Q: The target is a DUF2267 domain-containing protein from Candidatus Nomurabacteria, possibly just one domain of it.

Target sequence: MRKNMKTIKENLVEMFELDKMPPEKAAETAERLGKLVFQAVLVRALPELSEKDFAEYEKIVGGQEGGEVIFKFLGEKVPDLEKIIAEEAESLRKELAGELTSV

Starting nanobody, numbered sequentially along the chain: QVQLQESGGGLVQAGGSLRLSCAVSGIIVSDAIMYWYRQAPGKQRELVAIIAARDRTNYADSAKGRFTISRDNTKNTVYLQMDNLKPEDTAVYYCNAFEGNVNYWGQGTQVTVSS

A: All structures and binding effects discussed here are computed predictions, not experimental measurements.

Q: The first step makes two substitutions in the nanobody, I33P in CDR1 and N103E in CDR3. I33 rests against target Q39 and L42, while N103 only grazes target V61. What happens?

A: Predicted affinity is lower, so the starting design remains the parent sequence. P33 keeps Q39 but loses L42, and E103 still just brushes V61. Proline's short ring may leave the leucine uncovered, though either substitution could be responsible.

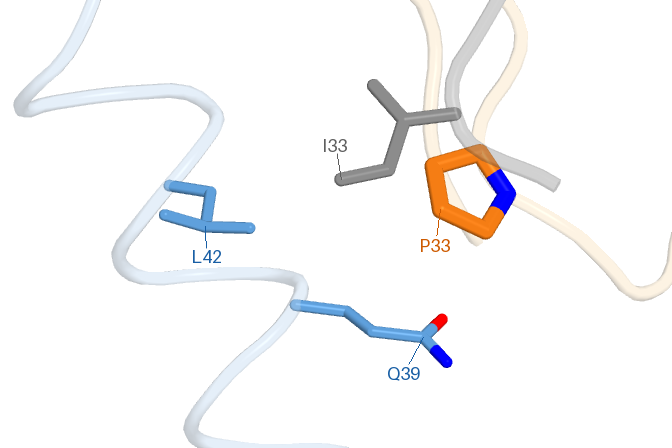
I33P beside target Q39 and L42, with the old side chain gray, the new one orange and target residues blue. Dashes in these pictures mark polar contacts in a single prediction; the discussion ignores those that don't recur across predictions.

Q: What about I33M with G100D? I33 touches target Q39 and L42, and G100, in CDR3, has no lasting contact.

A: This is expected to be a stronger binder and becomes the parent sequence. M33 extends to target V43 as well, and D100 forms a salt bridge with target K35. Both the longer hydrophobic side chain and the charge pair could help, but their shares cannot be separated.

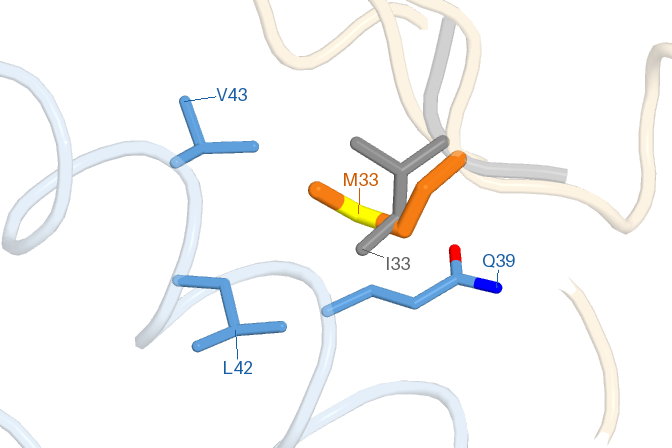
I33M with target Q39, L42 and V43.

Q: In CDR2, R56 lies against target V43 and forms a salt bridge with target E88. How does R56Q fare?

A: It is a poorer predicted binder and is dropped. Q56 touches target A40 and V43, but the E88 bridge disappears, as does the one between binder D100 and target K35. Those lost charge pairs plausibly account for the decline in this parent sequence.

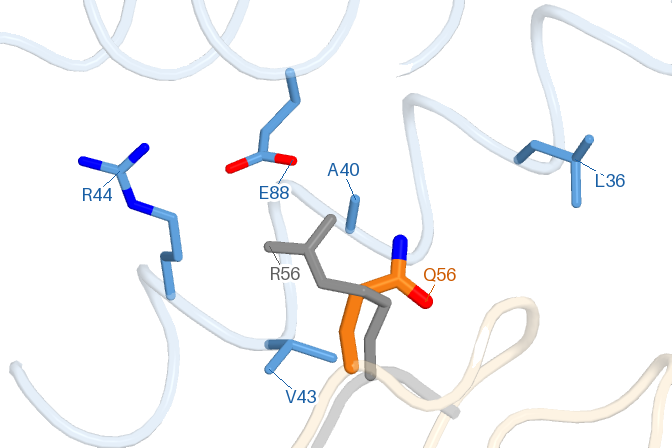
R56Q among target L36, A40, V43, R44 and E88.

Q: I50V and A52G both shorten CDR2 side chains. I50 covers target V43, L46 and P47, and A52 sits against target Q39. What is the result?

A: Predicted affinity is much lower, and neither is kept. V50 retains only V43, and G52 hardly reaches Q39 or V43. Binder R56 also loses V43, and D100 loses its salt bridge. Removing carbon at both sites probably loosens the fit against the target helix.

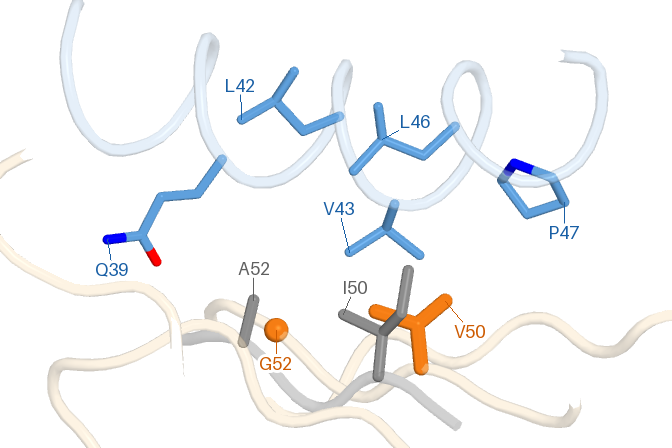
I50V and A52G facing target Q39, L42, V43, L46 and P47.

Q: And A52S alone, replacing the methyl group that meets target Q39?

A: The variant is expected to be a much weaker binder, so alanine stays. S52 only skims Q39 and V43, and binder R54 loses its side-chain packing with target E95. A hydroxyl may be awkward in this tight space, although the modest contact changes do not fully explain so large a drop.

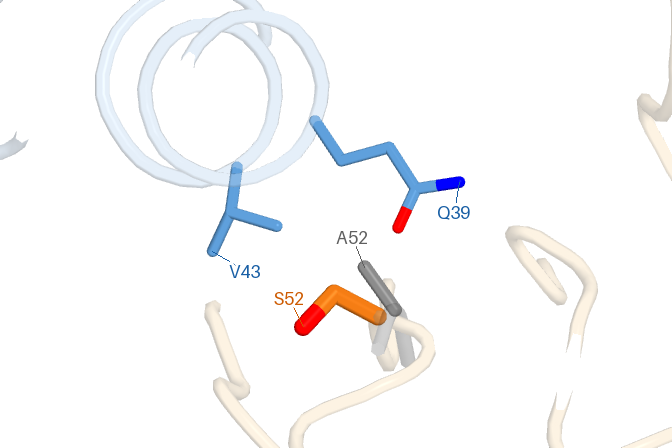
A52S next to target Q39 and V43.

Q: The next step pairs M33L with R54D. M33 contacts target Q39, L42 and V43. R54, in CDR2, lies along target L92 and E95, forming a salt bridge with the latter.

A: The pair gives a poorer predicted binder and is set aside. L33 keeps Q39 and L42, while D54 has no stable partner. Binder Y35 shifts from target L46 to F54 and E58. Placing a short, acidic side chain near E95 is the likelier problem, but this step does not isolate it.

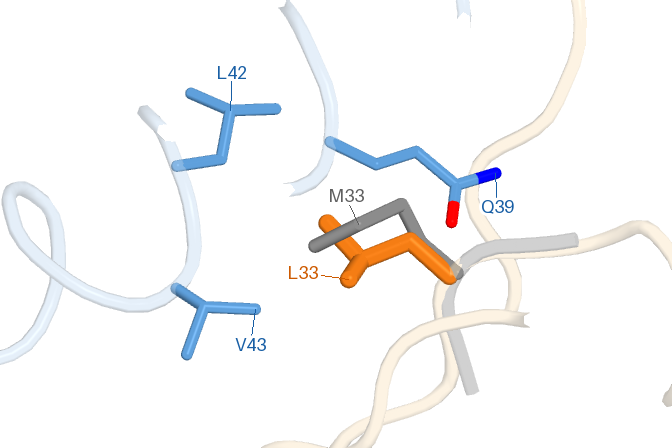
M33L alongside target Q39, L42 and V43.

Q: What do T57F and N103A do? T57, in CDR2, is in faint contact with target V43, as N103 is with target V61 and G62.

A: Predicted affinity is higher, and both enter the parent sequence. F57 and A103 remain peripheral, grazing V43 and V61 respectively. Elsewhere, binder Y35 gains a hydrogen bond to target Y57 and binder Y37 settles against target E58, while M33 loses V43. The benefit may be indirect, since the substituted residues' own contacts do not explain it.

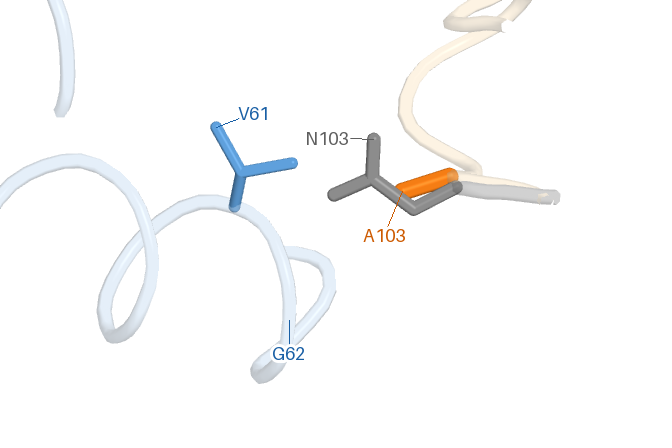
N103A near target V61 and G62.

Q: Now take N58K with F98W. N58, in CDR2, hydrogen-bonds to the backbone of target V43 and touches V43 and P47. F98, in CDR3, nestles against target F38 and V61.

A: This design is expected to be a weaker binder and is not carried forward. K58 keeps the packing without the hydrogen bond, and W98 trades F38 for target G62. The hydrogen bond from binder Y35 and the salt bridge from D100 also vanish. The larger ring may fit poorly, though lysine could contribute.

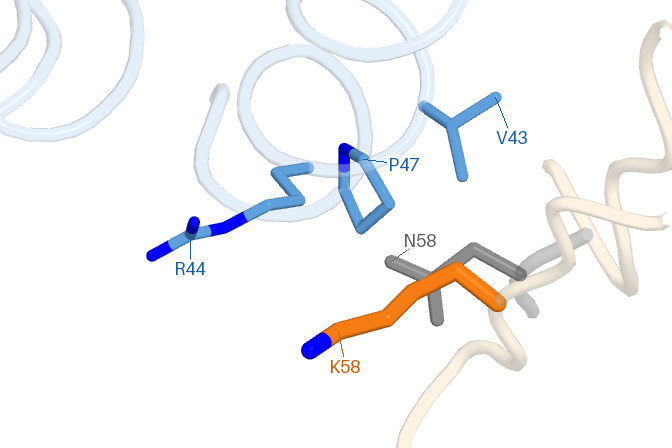
N58K with target V43, R44 and P47.

Q: How does A52R turn out, given that A52 is in contact with target Q39?

A: It is a far poorer predicted binder and is discarded. No reliable binding arrangement emerges, so its contacts cannot be described. Presumably arginine is too large for a position so close to the target helix.

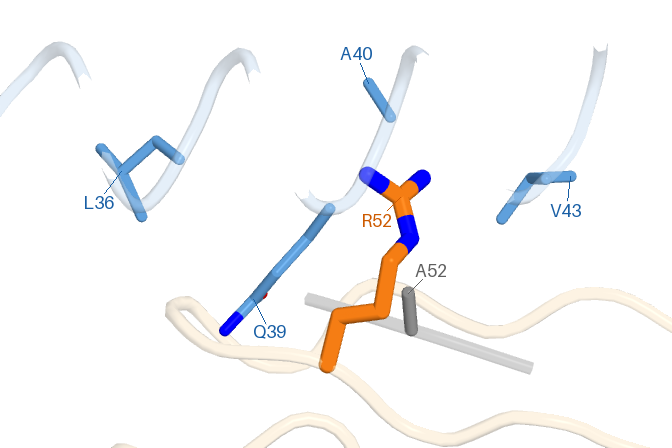
A52R with target L36, Q39, A40 and V43.

Q: D31, in CDR1, makes a backbone hydrogen bond to target Q39. What follows from D31Y?

A: Predicted affinity is about the same, and the parent sequence stands. Y31 preserves the bond, while binder Y37 loses its packing with target E58. A bond made through the backbone probably depends little on the side chain.

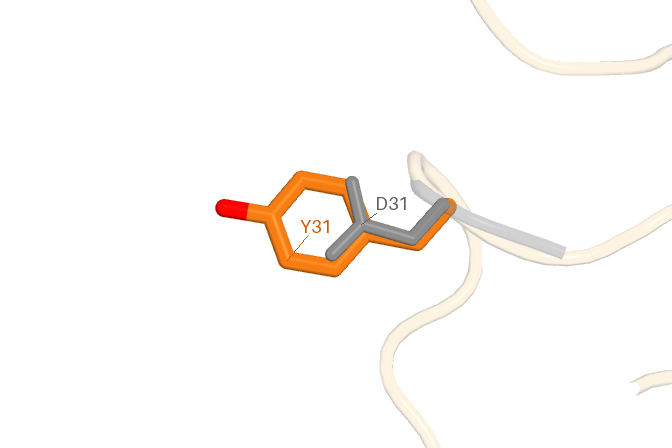
Close-up of D31Y, with no target residue near enough to be drawn.

Q: What about R56I with N58R? R56 touches target V43 and pairs with target E88. N58 meets target V43 and P47 and hydrogen-bonds to the V43 backbone.

A: The result is a comparable predicted binder, and neither substitution is adopted. I56 leans on target A40 and V43 without the salt bridge. R58 keeps only V43 packing and approaches the similarly charged target R44. Binder M33 gains target V43 and L46, so added hydrophobic contact may offset the polar losses.

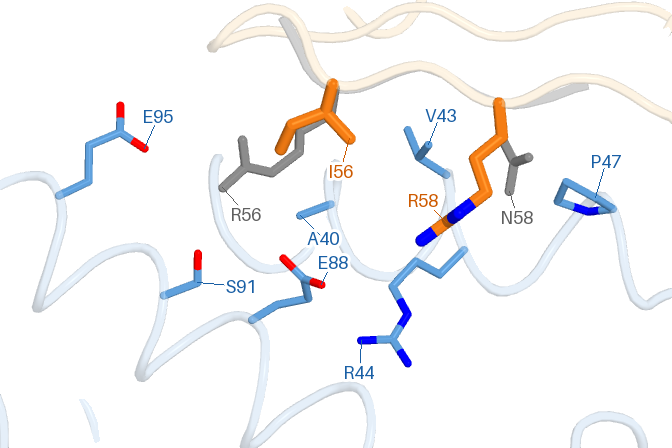
N58R and R56I, with target residues including A40, V43, R44, P47 and E88.

Q: Then come R54W and R56K. R54 spans target L36, L92 and E95, with a salt bridge to E95, and R56 contacts target V43 and E88.

A: Predicted affinity is lower, so both arginines stay. K56 preserves the V43 contact and the E88 bridge. W54 keeps the packing and adds target L96, but cannot form a salt bridge. A rigid, bulky ring may suit this site less than a flexible chain, though an effect of lysine is not excluded.

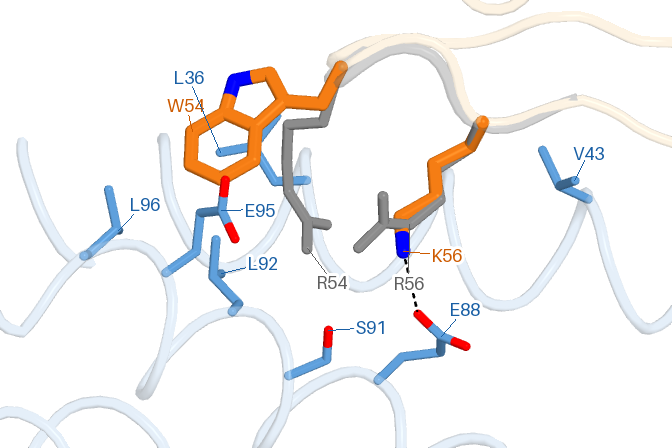
R54W and R56K, with target residues including L36, V43, E88, L92, E95 and L96.

Q: Suppose M33I accompanies R54D. M33 currently touches target Q39 and L42, and R54 still reaches target L36, L92 and E95.

A: That is expected to be a weaker binder, and the parent sequence is unchanged. I33 holds the same partners as methionine, whereas D54 loses all of arginine's. Binder A52 also slips off Q39. Two declines involving aspartate suggest that it suits this partly hydrophobic, partly acidic patch poorly.

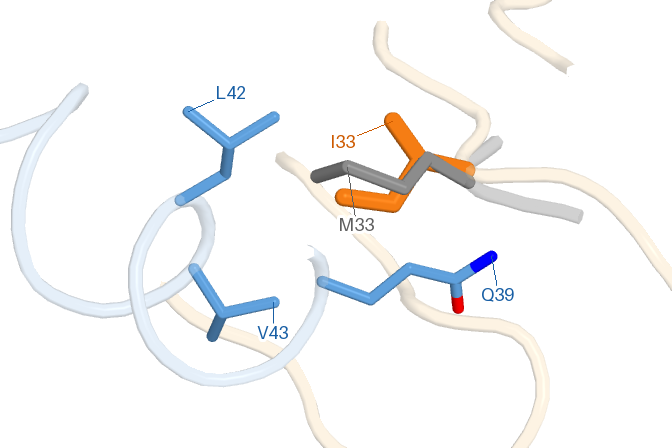
M33I beside target Q39, L42 and V43.

Q: What happens with I28T and N58R? I28, in CDR1, has no persistent target contact. N58 has its hydrogen bond to target V43 and its packing with V43 and P47.

A: Predicted affinity is essentially unchanged, and neither is retained. T28 also has no steady partner. R58 touches V43 and P47 but loses the hydrogen bond and sits near target R44. Binder M33 again gains target V43 and L46, which may compensate. The asparagine's hydrogen bond appears dispensable here.

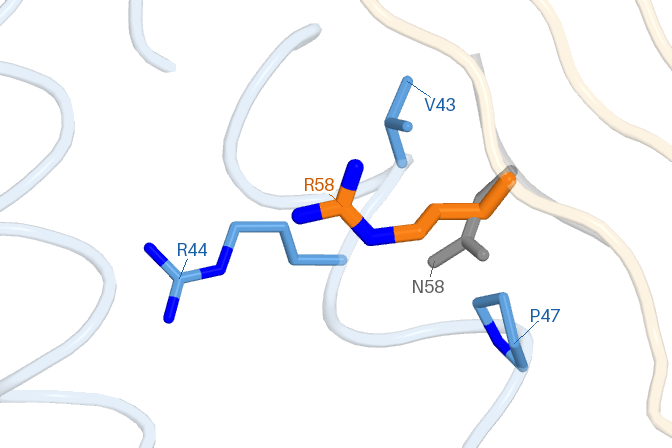
N58R near target V43, R44 and P47.

Q: How does M33L do by itself, with M33 resting against target Q39 and L42?

A: It is a better predicted binder and becomes the parent sequence. L33 touches only L42. Binder Y35 leaves target L46 and Y57 to lie against target F54 and hydrogen-bond to E58, and binder R45 also gains F54. Leucine may let these neighbours settle more favorably. The result also points to R54D as the liability in their earlier pairing.

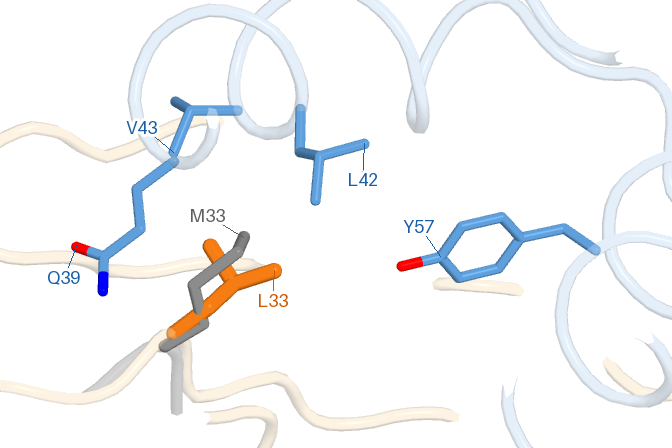
M33L with target Q39, L42, V43 and Y57.

Q: What if A52S and R56Q are combined on this parent sequence? A52 meets target Q39, and R56 touches target V43 and forms its salt bridge with E88.

A: The variant is expected to bind about equally well and is not adopted. S52 grazes Q39 and V43, while Q56 contacts target A40 and hydrogen-bonds to E88. Each substitution lowered predicted affinity in an earlier parent sequence, so their cost seems to depend on context. The new hydrogen bond may help, but the contacts leave serine's tolerance unexplained.

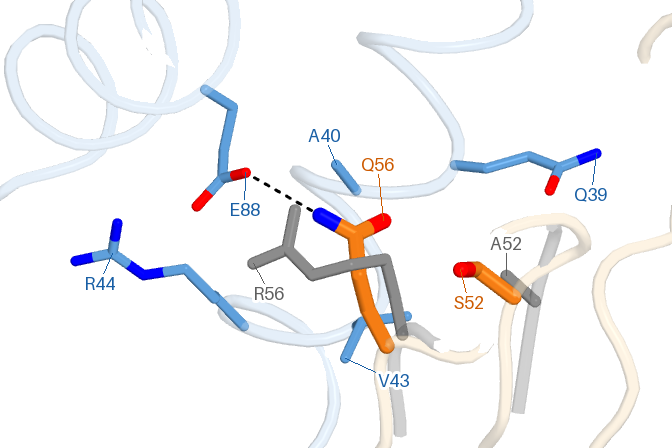
R56Q and A52S among target Q39, A40, V43, R44 and E88.

Q: R54 lies against target L36 and L92 and pairs with target E95. What does R54M do?

A: Predicted affinity stays about level, and arginine is kept. M54 rests against all three residues. Binder R56 takes over the E95 salt bridge, also gaining target A40 and a hydrogen bond to target S91. A long, flexible side chain seems sufficient at position 54, at least when a neighbour supplies the charge.

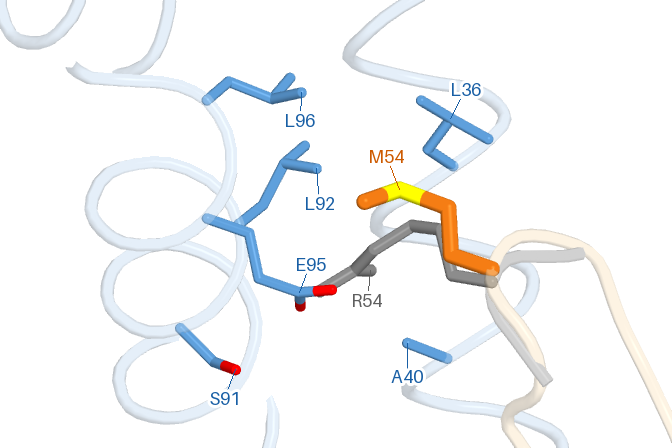
R54M with target L36, A40, S91, L92, E95 and L96.

Q: And A53V with R54S? A53, in CDR2, makes a backbone hydrogen bond to target Q39, and R54 contacts target L36, L92 and E95.

A: This is a poorer predicted binder and is left behind. V53 keeps the bond and adds packing with Q39, but S54 has no lasting contact. Binder R56 gains target A40 and S91 without picking up E95. As with aspartate, lost reach at position 54 is the likely cause, though valine's effect is not isolated.

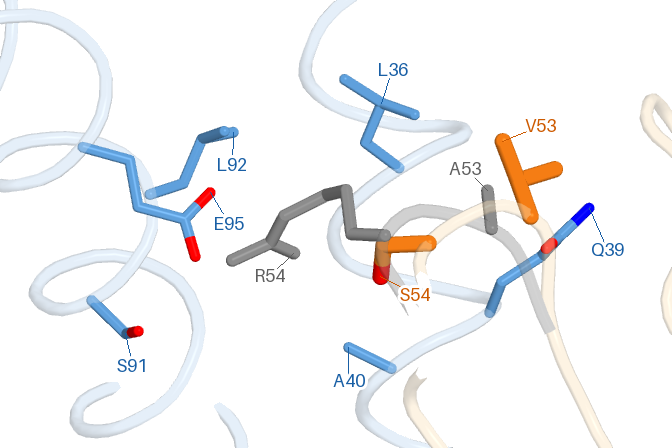
R54S and A53V with target L36, Q39, A40, S91, L92 and E95.

Q: What about D31N, at the residue whose backbone hydrogen-bonds to target Q39?

A: There is no clear change in predicted affinity, so D31 stays. N31 makes the same bond. Together with tyrosine, this suggests that the negative charge matters little here.

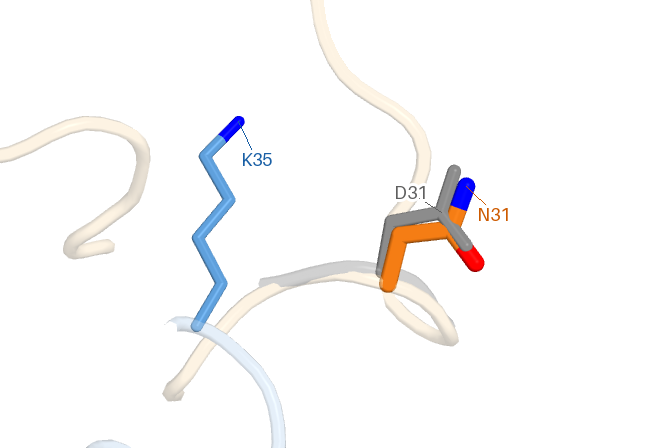
D31N near target K35.

Q: Which design is best overall?

A: It carries I33L, T57F, G100D and N103A relative to the start. It is expected to be a much stronger binder than the starting nanobody, and its interface is modelled with confidence.

Final sequence: QVQLQESGGGLVQAGGSLRLSCAVSGIIVSDALMYWYRQAPGKQRELVAIIAARDRFNYADSAKGRFTISRDNTKNTVYLQMDNLKPEDTAVYYCNAFEDNVAYWGQGTQVTVSS

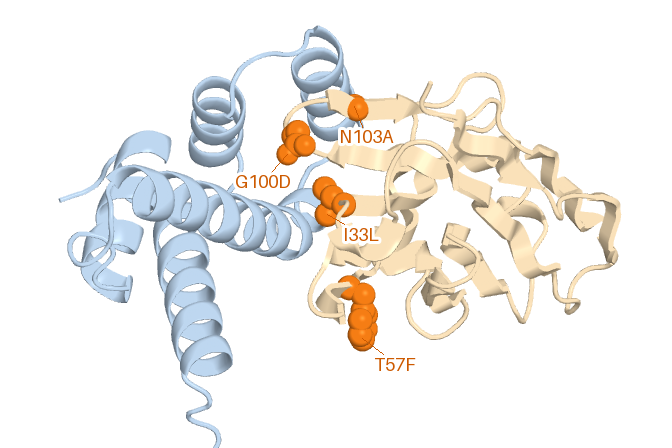
The whole final complex, with the target pale blue, the binder pale orange and side chains that differ from the start as orange spheres.

Q: What does this target want from a binder?

A: The predictions favor hydrophobic cover along the target helix bearing Q39, L42 and V43, with leucine at binder position 33, isoleucine at 50 and a small alanine at 52. Binder positions 31 and 53 hydrogen-bond to Q39 through their backbones, and 31 tolerates varied side chains.

At binder position 54, they favor a long, flexible arginine or methionine that reaches target L36 and L92. Binder R56 pairs with target E88, although it is replaceable in some combinations, and D100 complements target K35.

Binder F98 fills a hydrophobic patch formed by target F38, L42, V61 and I70. Binder Y35, Y37, R45, L47 and W105 engage the region around target F54 and E58, but no substitution tests them. F57 and A103 are favored as a pair.

The predictions argue against bulk at binder position 52, shrinking 50 and 52 together, and short polar or acidic residues at 54. Serine at 52 is risky, and proline at 33 and tryptophan at 54 or 98 appear only in pairs with lower predicted affinity.